Interviewer: The target is a NusB/RsmB/TIM44 domain-containing protein from the Microgenomates group.

Target sequence: MSDQRHEHREELLRDLFACTFNGLHTERIENVKNLEHIKEILTELTDLDLIIQASAPERSLTEINKVDLAIMRLIMFESKHADTPPKVLVDEGIELAKEFGSDSSPRFINGVLAQILL

Starting minibinder: MEKTKEELIKIAIEEIDKLSKYRPSIKVTPEAIEGIKKLDKSELKFLLAYVYSQIEEAEKEAEEKKQ

In silico complex, binder last:
């Protein structure tokens, strides 16, 4: 269960990053493995981003590392739509940040997600 | 010791171009190139991981159709 959930989050993370990256355009995501799930996240993106921006007011969303932003969007979407406990979600966000982010990503993600979810 | 940011940018452009031959909706546009050049190394590595996985899927699908 946990390994499959983590692997699935990694797949979703990659797809979400690609769909929000300029030059790949959201209208071209039909070839994305998790298309319907990603469309649901994209529908709520504006609301998710407002919350993220409020919790990290020192930088605009365009200045935030794009992997970090995708992690926060994915984790927050899951917090709203699944029964995953908030502490588990923060830990998973940190784990993704350690795996795919920059050296500063785990600390940044922890600060933002803990503030929002805990 | 690791690939430089410039090396990763070049690889990303090449691999996205390769993917575009399987996925016509994906294009190496001037906007995409400028976006890739602005990414840091962690973002570039993550983009490449996505692109490699998509190429692998596309090659598998193409091979299955030839059978």
């Amino acid at each position: 269960m946990s390994d499959q959930r983590h692997e699935h989050r990694e797949e979703l993370l990659r797809d979400l990053f690609a769909c929000t990256f300029n030059g790949l355009h959201t209208e071209r995501i039909e070839n994305v493995k998790n298309l319907e799930h990603i469309k649901e996240i994209l529908t709520e993106l504006t609301d998710l981003d407002l919350i993220i921006q409020a919790s990290a007011p020192e930088r605009s969303l365009t200045e935030i590392n794009k992997v970090d932003l995708a992690i926060m969007r994915l984790i927050m979407f899951e917090s709203k739509h699944a029964d995953t406990p908030p502490k588990v979600l923060v830990d998973e966000g940190i784990e993704l940040a350690k795996e795919f982010g920059s050296d500063s990503s785990p600390r940044f993600i922890n600060g933002v997600l803990a503030q929002i979810l805990l | 010791m690791e690939k430089t940011k410039e090396e990763l940018i070049k690889i990303a452009i090449e691999e996205i171009d390769k993917l575009s031959k399987y996925r016509p909706s994906i294009k190496v546009t001037p906007e995409a190139i400028e976006g890739i050049k602005k990414l840091d190394k962690s973002e570039l590595k993550f983009l490449l991981a996505y692109v490699y996985s998509q190429i692998e899927e596309a090659e598998k699908e193409a091979e299955e159709k030839k059978q």

Designer: Every structure and outcome here is computed, with effects judged by comparing predicted interfaces rather than by measurement.

Interviewer: The first step is Ile26→Leu in the binder. What happens?

Designer: Predicted affinity is lower. Ile26 sits in a loop and only grazes the target's Leu24 and Arg28. With leucine, the model cannot place the binder reliably, which such faint contacts don't explain. Isoleucine stays.

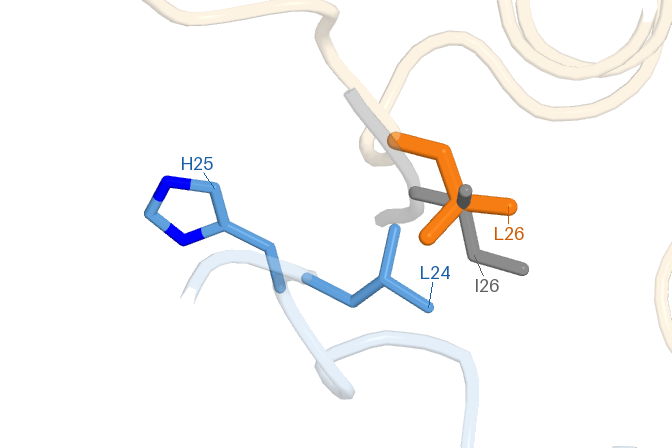
Ile26→Leu near the target's Leu24 and His25, with the old side chain gray, the new one orange and target residues blue. Throughout, dashed lines are the polar contacts of just the one model drawn; the discussion ignores those that don't recur across predictions.

Interviewer: What about Glu43→His, in helix 3?

Designer: It comes out far behind in the prediction. Glu43 lies against the target's Asn65, Lys66 and Val67 and hydrogen-bonds to the Lys66 backbone. Histidine gives no dependable pose, perhaps because its ring cannot reproduce that bond.

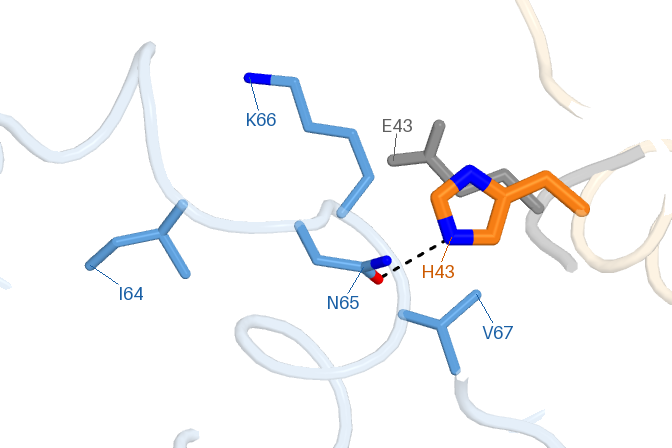
Glu43→His beside target residues Ile64, Asn65, Lys66 and Val67.

Interviewer: And Ser25→Tyr?

Designer: The prediction hardly moves. This loop serine brushes the target's Arg28 and Asn31, while tyrosine rests against Arg28. The added contact brings no evident benefit, so the working design keeps serine.

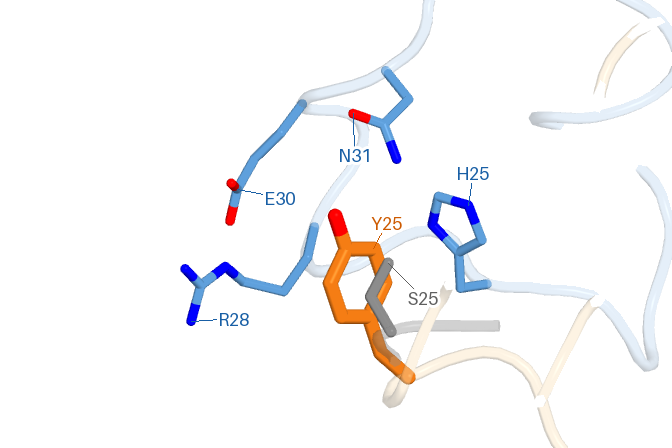
Ser25→Tyr with the target's His25, Arg28, Glu30 and Asn31.

Interviewer: How does Glu43→Ala fare?

Designer: The binder is far less likely to bind, by the model, and its placement becomes uncertain. A methyl group cannot make glutamate's hydrogen bond to the target's Lys66 backbone, and it offers much less surface for packing.

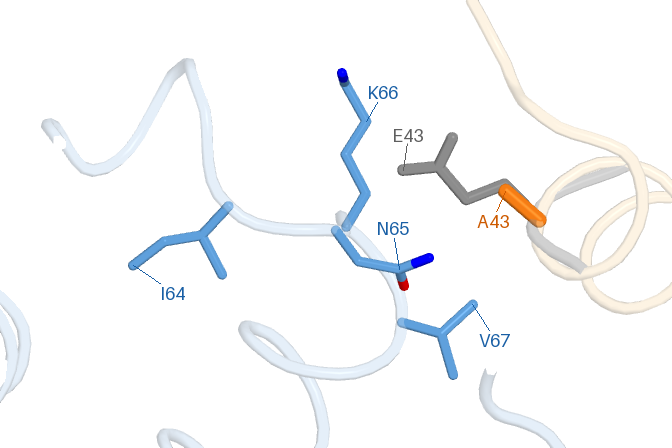
Glu43→Ala, overlaid on the earlier pose, near target residues Ile64 to Val67.

Interviewer: What does Leu39→Arg do?

Designer: Predicted affinity falls sharply. Leu39, in the loop before helix 3, nestles against the target's Phe21 and Lys66. Arginine yields no trustworthy pose. It may be too long for the spot, and it would bring positive charge near that lysine.

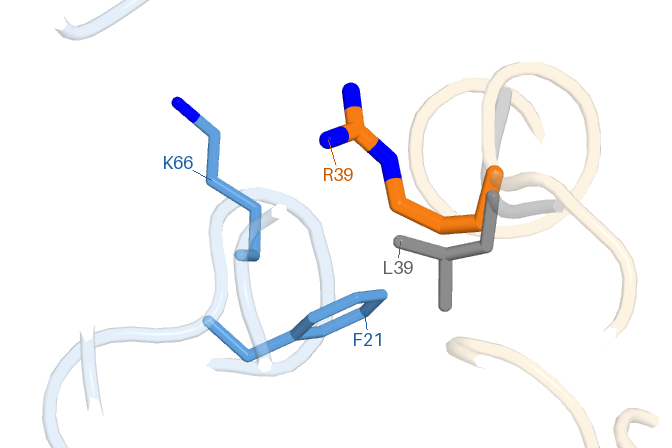
Leu39→Arg beside the target's Phe21 and Lys66.

Interviewer: Next is Glu43→Trp.

Designer: That lands far behind in the prediction, with no settled pose. The bulky indole probably cannot follow glutamate's path along the target's Asn65, Lys66 and Val67. The working design is still the starting sequence.

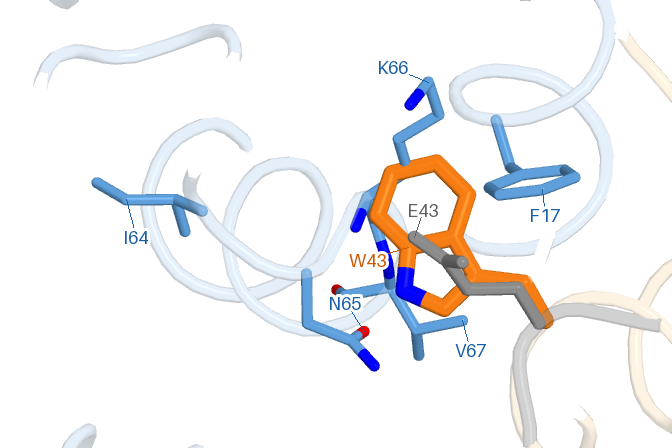
Glu43→Trp, overlaid on the earlier pose, with the target's Phe17 and Ile64 to Val67.

Interviewer: And Phe46→Met, in helix 3?

Designer: Predicted affinity is much higher, and this becomes the working design. Methionine touches the same target residues as phenylalanine: Leu13, Arg14, Phe17, Val67 and Phe100. Meanwhile the binder's Glu43 gains contact with the target's Phe17, and its Ala49 with Arg14. A flexible chain may suit this largely hydrophobic pocket better than a rigid ring, letting the helix settle in.

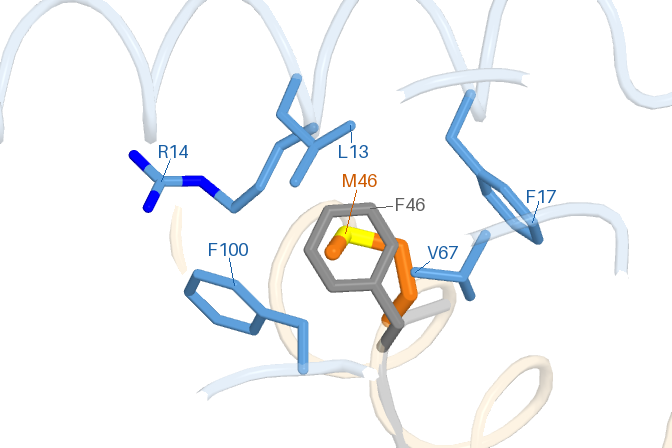
Phe46→Met among the target's Leu13, Arg14, Phe17, Val67 and Phe100.

Interviewer: What follows from Leu47→Lys?

Designer: By the model, binding becomes much less likely. Leu47, in helix 3, covers the target's Phe17 and Phe21, and with lysine no reliable pose emerges. Burying a charge against those rings is probably costly, so leucine remains.

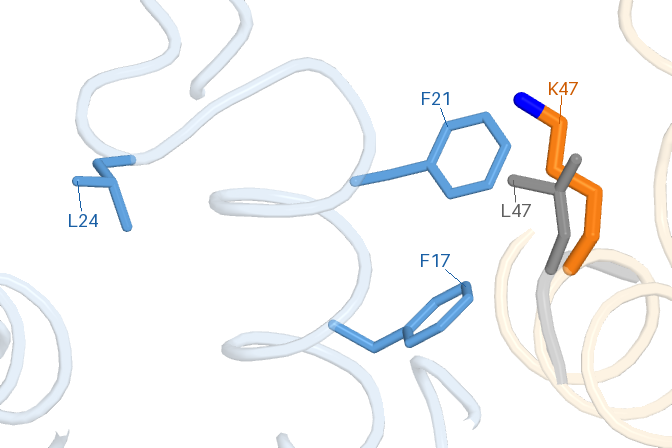
Leu47→Lys near the target's Phe17, Phe21 and Leu24.

Interviewer: What about Glu31→Asp, in helix 2?

Designer: It comes out level in the prediction. Glutamate only skims the target's Asn22, and the shorter aspartate makes no lasting contact. The position seems peripheral, and the mutation is not kept.

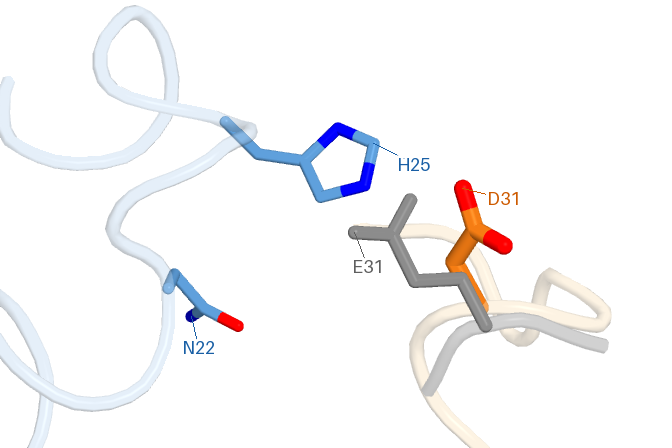
Glu31→Asp near the target's Asn22 and His25.

Interviewer: And Gly35→Ala, in the same helix?

Designer: This comes out ahead in the prediction and joins Met46 in the working design. Glycine hardly reaches the target's Phe21, whereas alanine's methyl sits against it. Alanine also favors helices, which may help. The binder's Ser42 loses contact with the target's Ser102, apparently a tolerable loss.

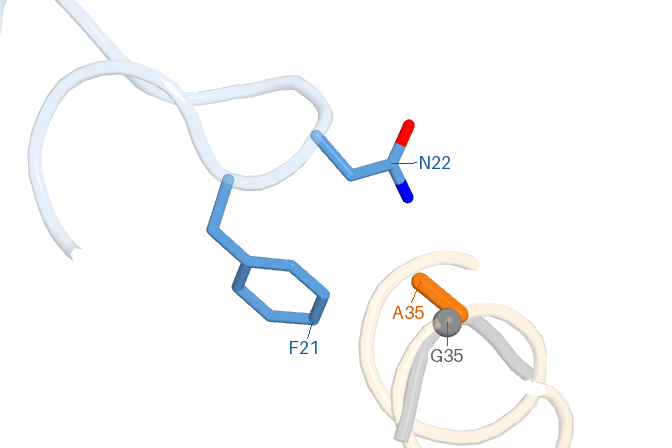
Gly35→Ala beside the target's Phe21 and Asn22.

Interviewer: How does Tyr50→Trp, in helix 3, turn out?

Designer: The binder is more likely to bind, by the model, so tryptophan is carried forward. It keeps tyrosine's contacts with the target's Arg14, Asp15 and Ala18, extends to Thr26 and Ile29, and hydrogen-bonds to Asp15. The binder's Ile26 now meets Ile29 too. The larger ring seems to fill available space while offering its NH to the acid.

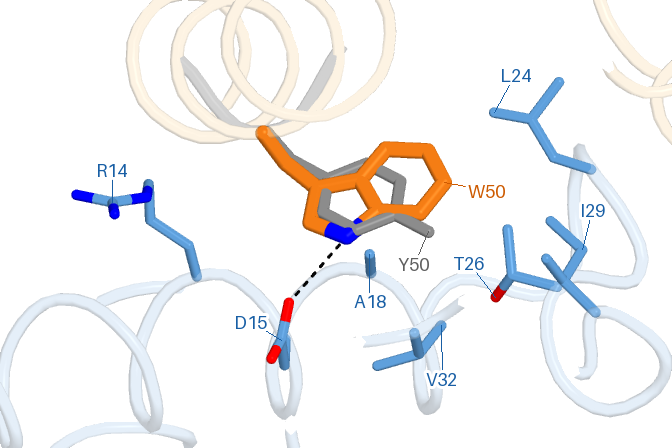
Tyr50→Trp with the target's Arg14, Asp15, Ala18, Leu24, Thr26, Ile29 and Val32.

Interviewer: What does Glu43→Val do to that design?

Designer: Predicted affinity is much lower. Valine touches the target's Phe17, Lys66 and Val67, but gives up Asn65 and the backbone hydrogen bond. The binder's Ala35 and Ile36 also leave the target's Phe21, and Leu39 leaves Lys66, although Ser42 regains Ser102. This suggests glutamate helps position the neighboring residues.

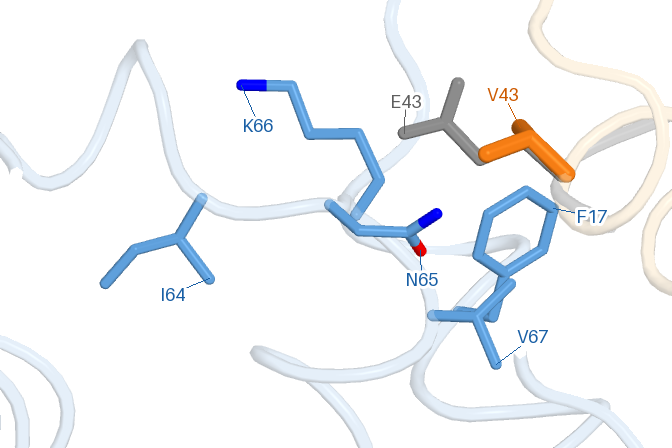
Glu43→Val with the target's Phe17 and Ile64 to Val67.

Interviewer: And the longer side chain of Glu43→Met?

Designer: It trails far behind in the prediction. Methionine reaches the same target residues as valine, again without the hydrogen bond. The binder's Leu39 loses the target's Lys66, and Leu47 loses Phe17. Length alone apparently cannot replace the carboxylate.

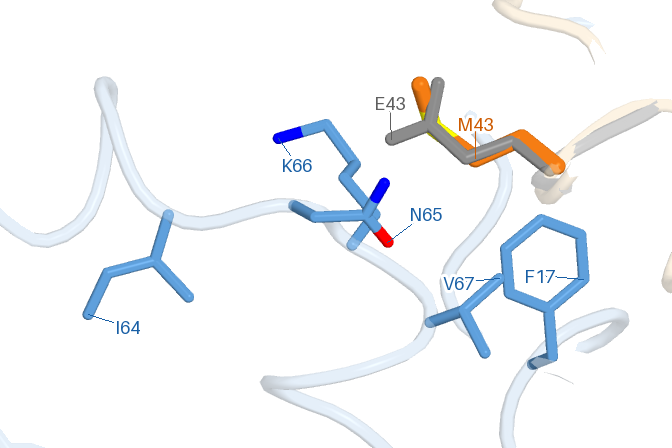
Glu43→Met with the target's Phe17 and Ile64 to Val67.

Interviewer: What comes of Ala35→Phe?

Designer: The model makes binding far less likely. Phenylalanine still contacts the target's Phe21, and the binder's Glu43 gains a salt bridge to Lys66. However, the binder's Ile26 and Trp50 both lose the target's Ile29. The ring may shift the whole binder where a methyl fits comfortably, so alanine stays.

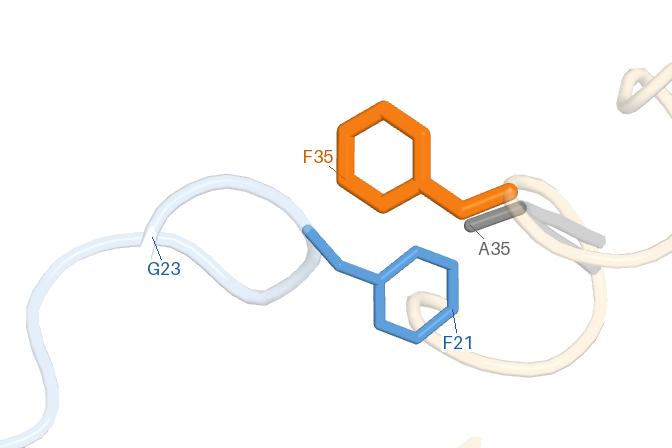
Ala35→Phe near the target's Phe21 and Gly23.

Interviewer: And Leu39→Tyr?

Designer: Predicted affinity drops steeply. Tyrosine keeps the target's Phe21 and Lys66 and adds Phe17, while the binder's Ser25 picks up Arg28 and a hydrogen bond to Glu30. But the binder's Ile26, Glu43 and Ala49 lose the target's Ile29, Phe17 and Arg14, respectively. Like arginine, tyrosine may be too large here.

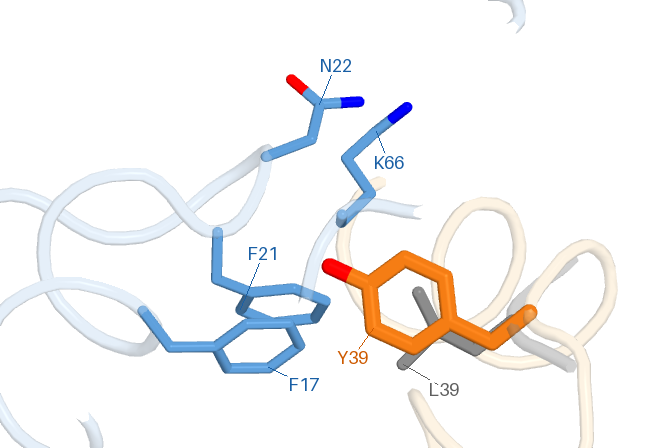
Leu39→Tyr among the target's Phe17, Phe21, Asn22 and Lys66.

Interviewer: What about Gln54→Leu, further along helix 3?

Designer: It comes out behind in the prediction. Glutamine lightly touches the target's Asp15 and Asn31, and leucine only Asn31. The binder's Ser25 and Ile26 engage Asn31, but Ile26 loses the target's Ile29, and Trp50 loses both Thr26 and Ile29. A polar residue may suit this edge better, so glutamine stays.

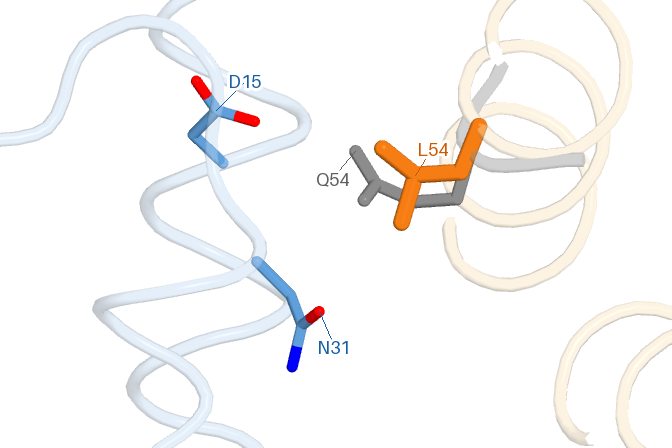
Gln54→Leu near the target's Asp15 and Asn31.

Interviewer: How does Glu43→Tyr do?

Designer: It is far less likely to bind, by the model, which finds no convincing pose. As with histidine and tryptophan, a ring seems unable to match glutamate's fit and hydrogen bond at the target's Lys66.

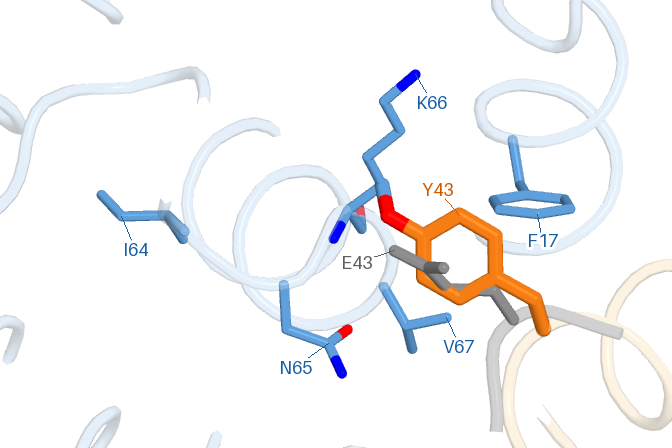
Glu43→Tyr with the target's Phe17 and Ile64 to Val67.

Interviewer: And Trp50→Asp?

Designer: Predicted affinity is far lower. Aspartate forms a salt bridge with the target's Arg28, but of tryptophan's partners it keeps only Ala18. The binder's Ile26 also loses the target's Ile29, and Leu47 loses Phe17. The charge pair apparently cannot make up for the broad ring surface and the bond to Asp15.

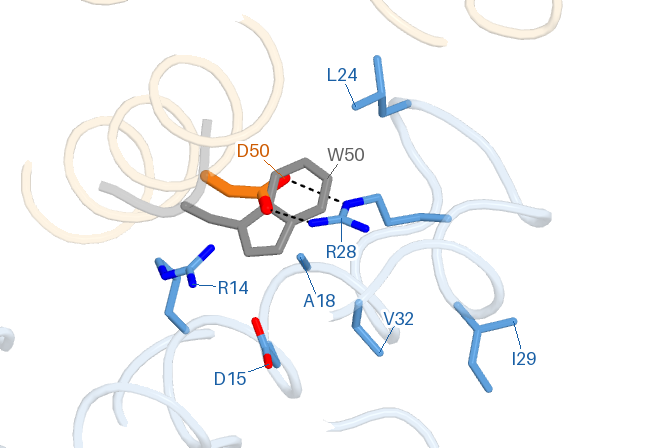
Trp50→Asp with the target's Arg14, Asp15, Ala18, Leu24, Arg28, Ile29 and Val32.

Interviewer: What happens with Glu43→Asn?

Designer: The prediction puts it far behind. Asparagine keeps the target's Phe17 but hydrogen-bonds to the backbone of Val67 instead of Lys66. The binder's Leu39 loses Lys66, and Ile26 loses the target's Ile29. Polarity alone seems insufficient without glutamate's reach and charge, so Glu43 stays.

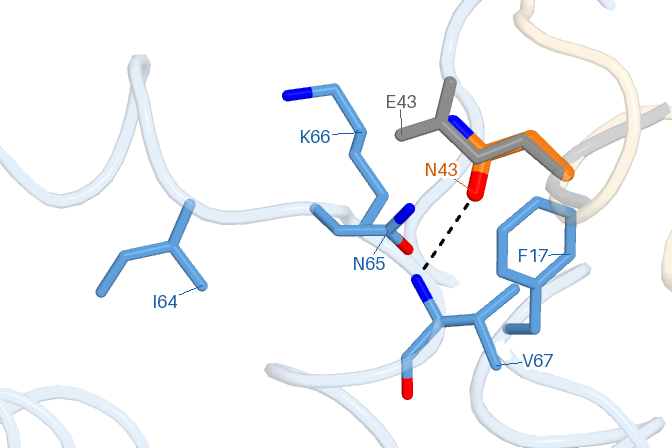
Glu43→Asn with the target's Phe17 and Ile64 to Val67.

Interviewer: Which design is best overall?

Designer: The one combining Phe46→Met, Gly35→Ala and Tyr50→Trp. Its predicted affinity is much higher than the starting design's, and its interface is modelled with confidence.

Final sequence: MEKTKEELIKIAIEEIDKLSKYRPSIKVTPEAIEAIKKLDKSELKMLLAWVYSQIEEAEKEAEEKKQ

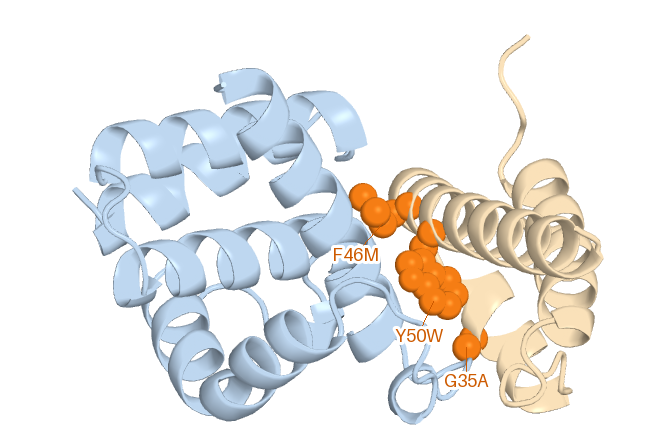
The final complex, with the target pale blue, the binder pale orange and side chains that differ from the start as orange spheres.

Interviewer: So what does this target want from a binder?

Designer: The predictions favor a closely fitted hydrophobic core with a few polar anchors. Binder position 46 prefers flexible methionine in the pocket formed by the target's Leu13, Arg14, Phe17, Val67 and Phe100. Position 50 prefers tryptophan, spanning the target's Arg14 to Ile29 and bonding to Asp15. The binder's Ala35, Ile36, Leu39 and Leu47 surround the target's Phe21, with Leu47 also covering Phe17.

Position 43 calls for glutamate, bonded to the target's Lys66 backbone, since every replacement tried is predicted to be far worse. The binder's Asp40 and Ser42 hydrogen-bond to the target's Asn65, though neither is varied here. At the edge, the predictions favor keeping the binder's Ile26 and Gln54, while the swaps at 25 and 31 matter little.

They argue against bulky side chains at 35 and 39, lysine at 47 and aspartate at 50, and against gaining a local contact at the cost of packing elsewhere.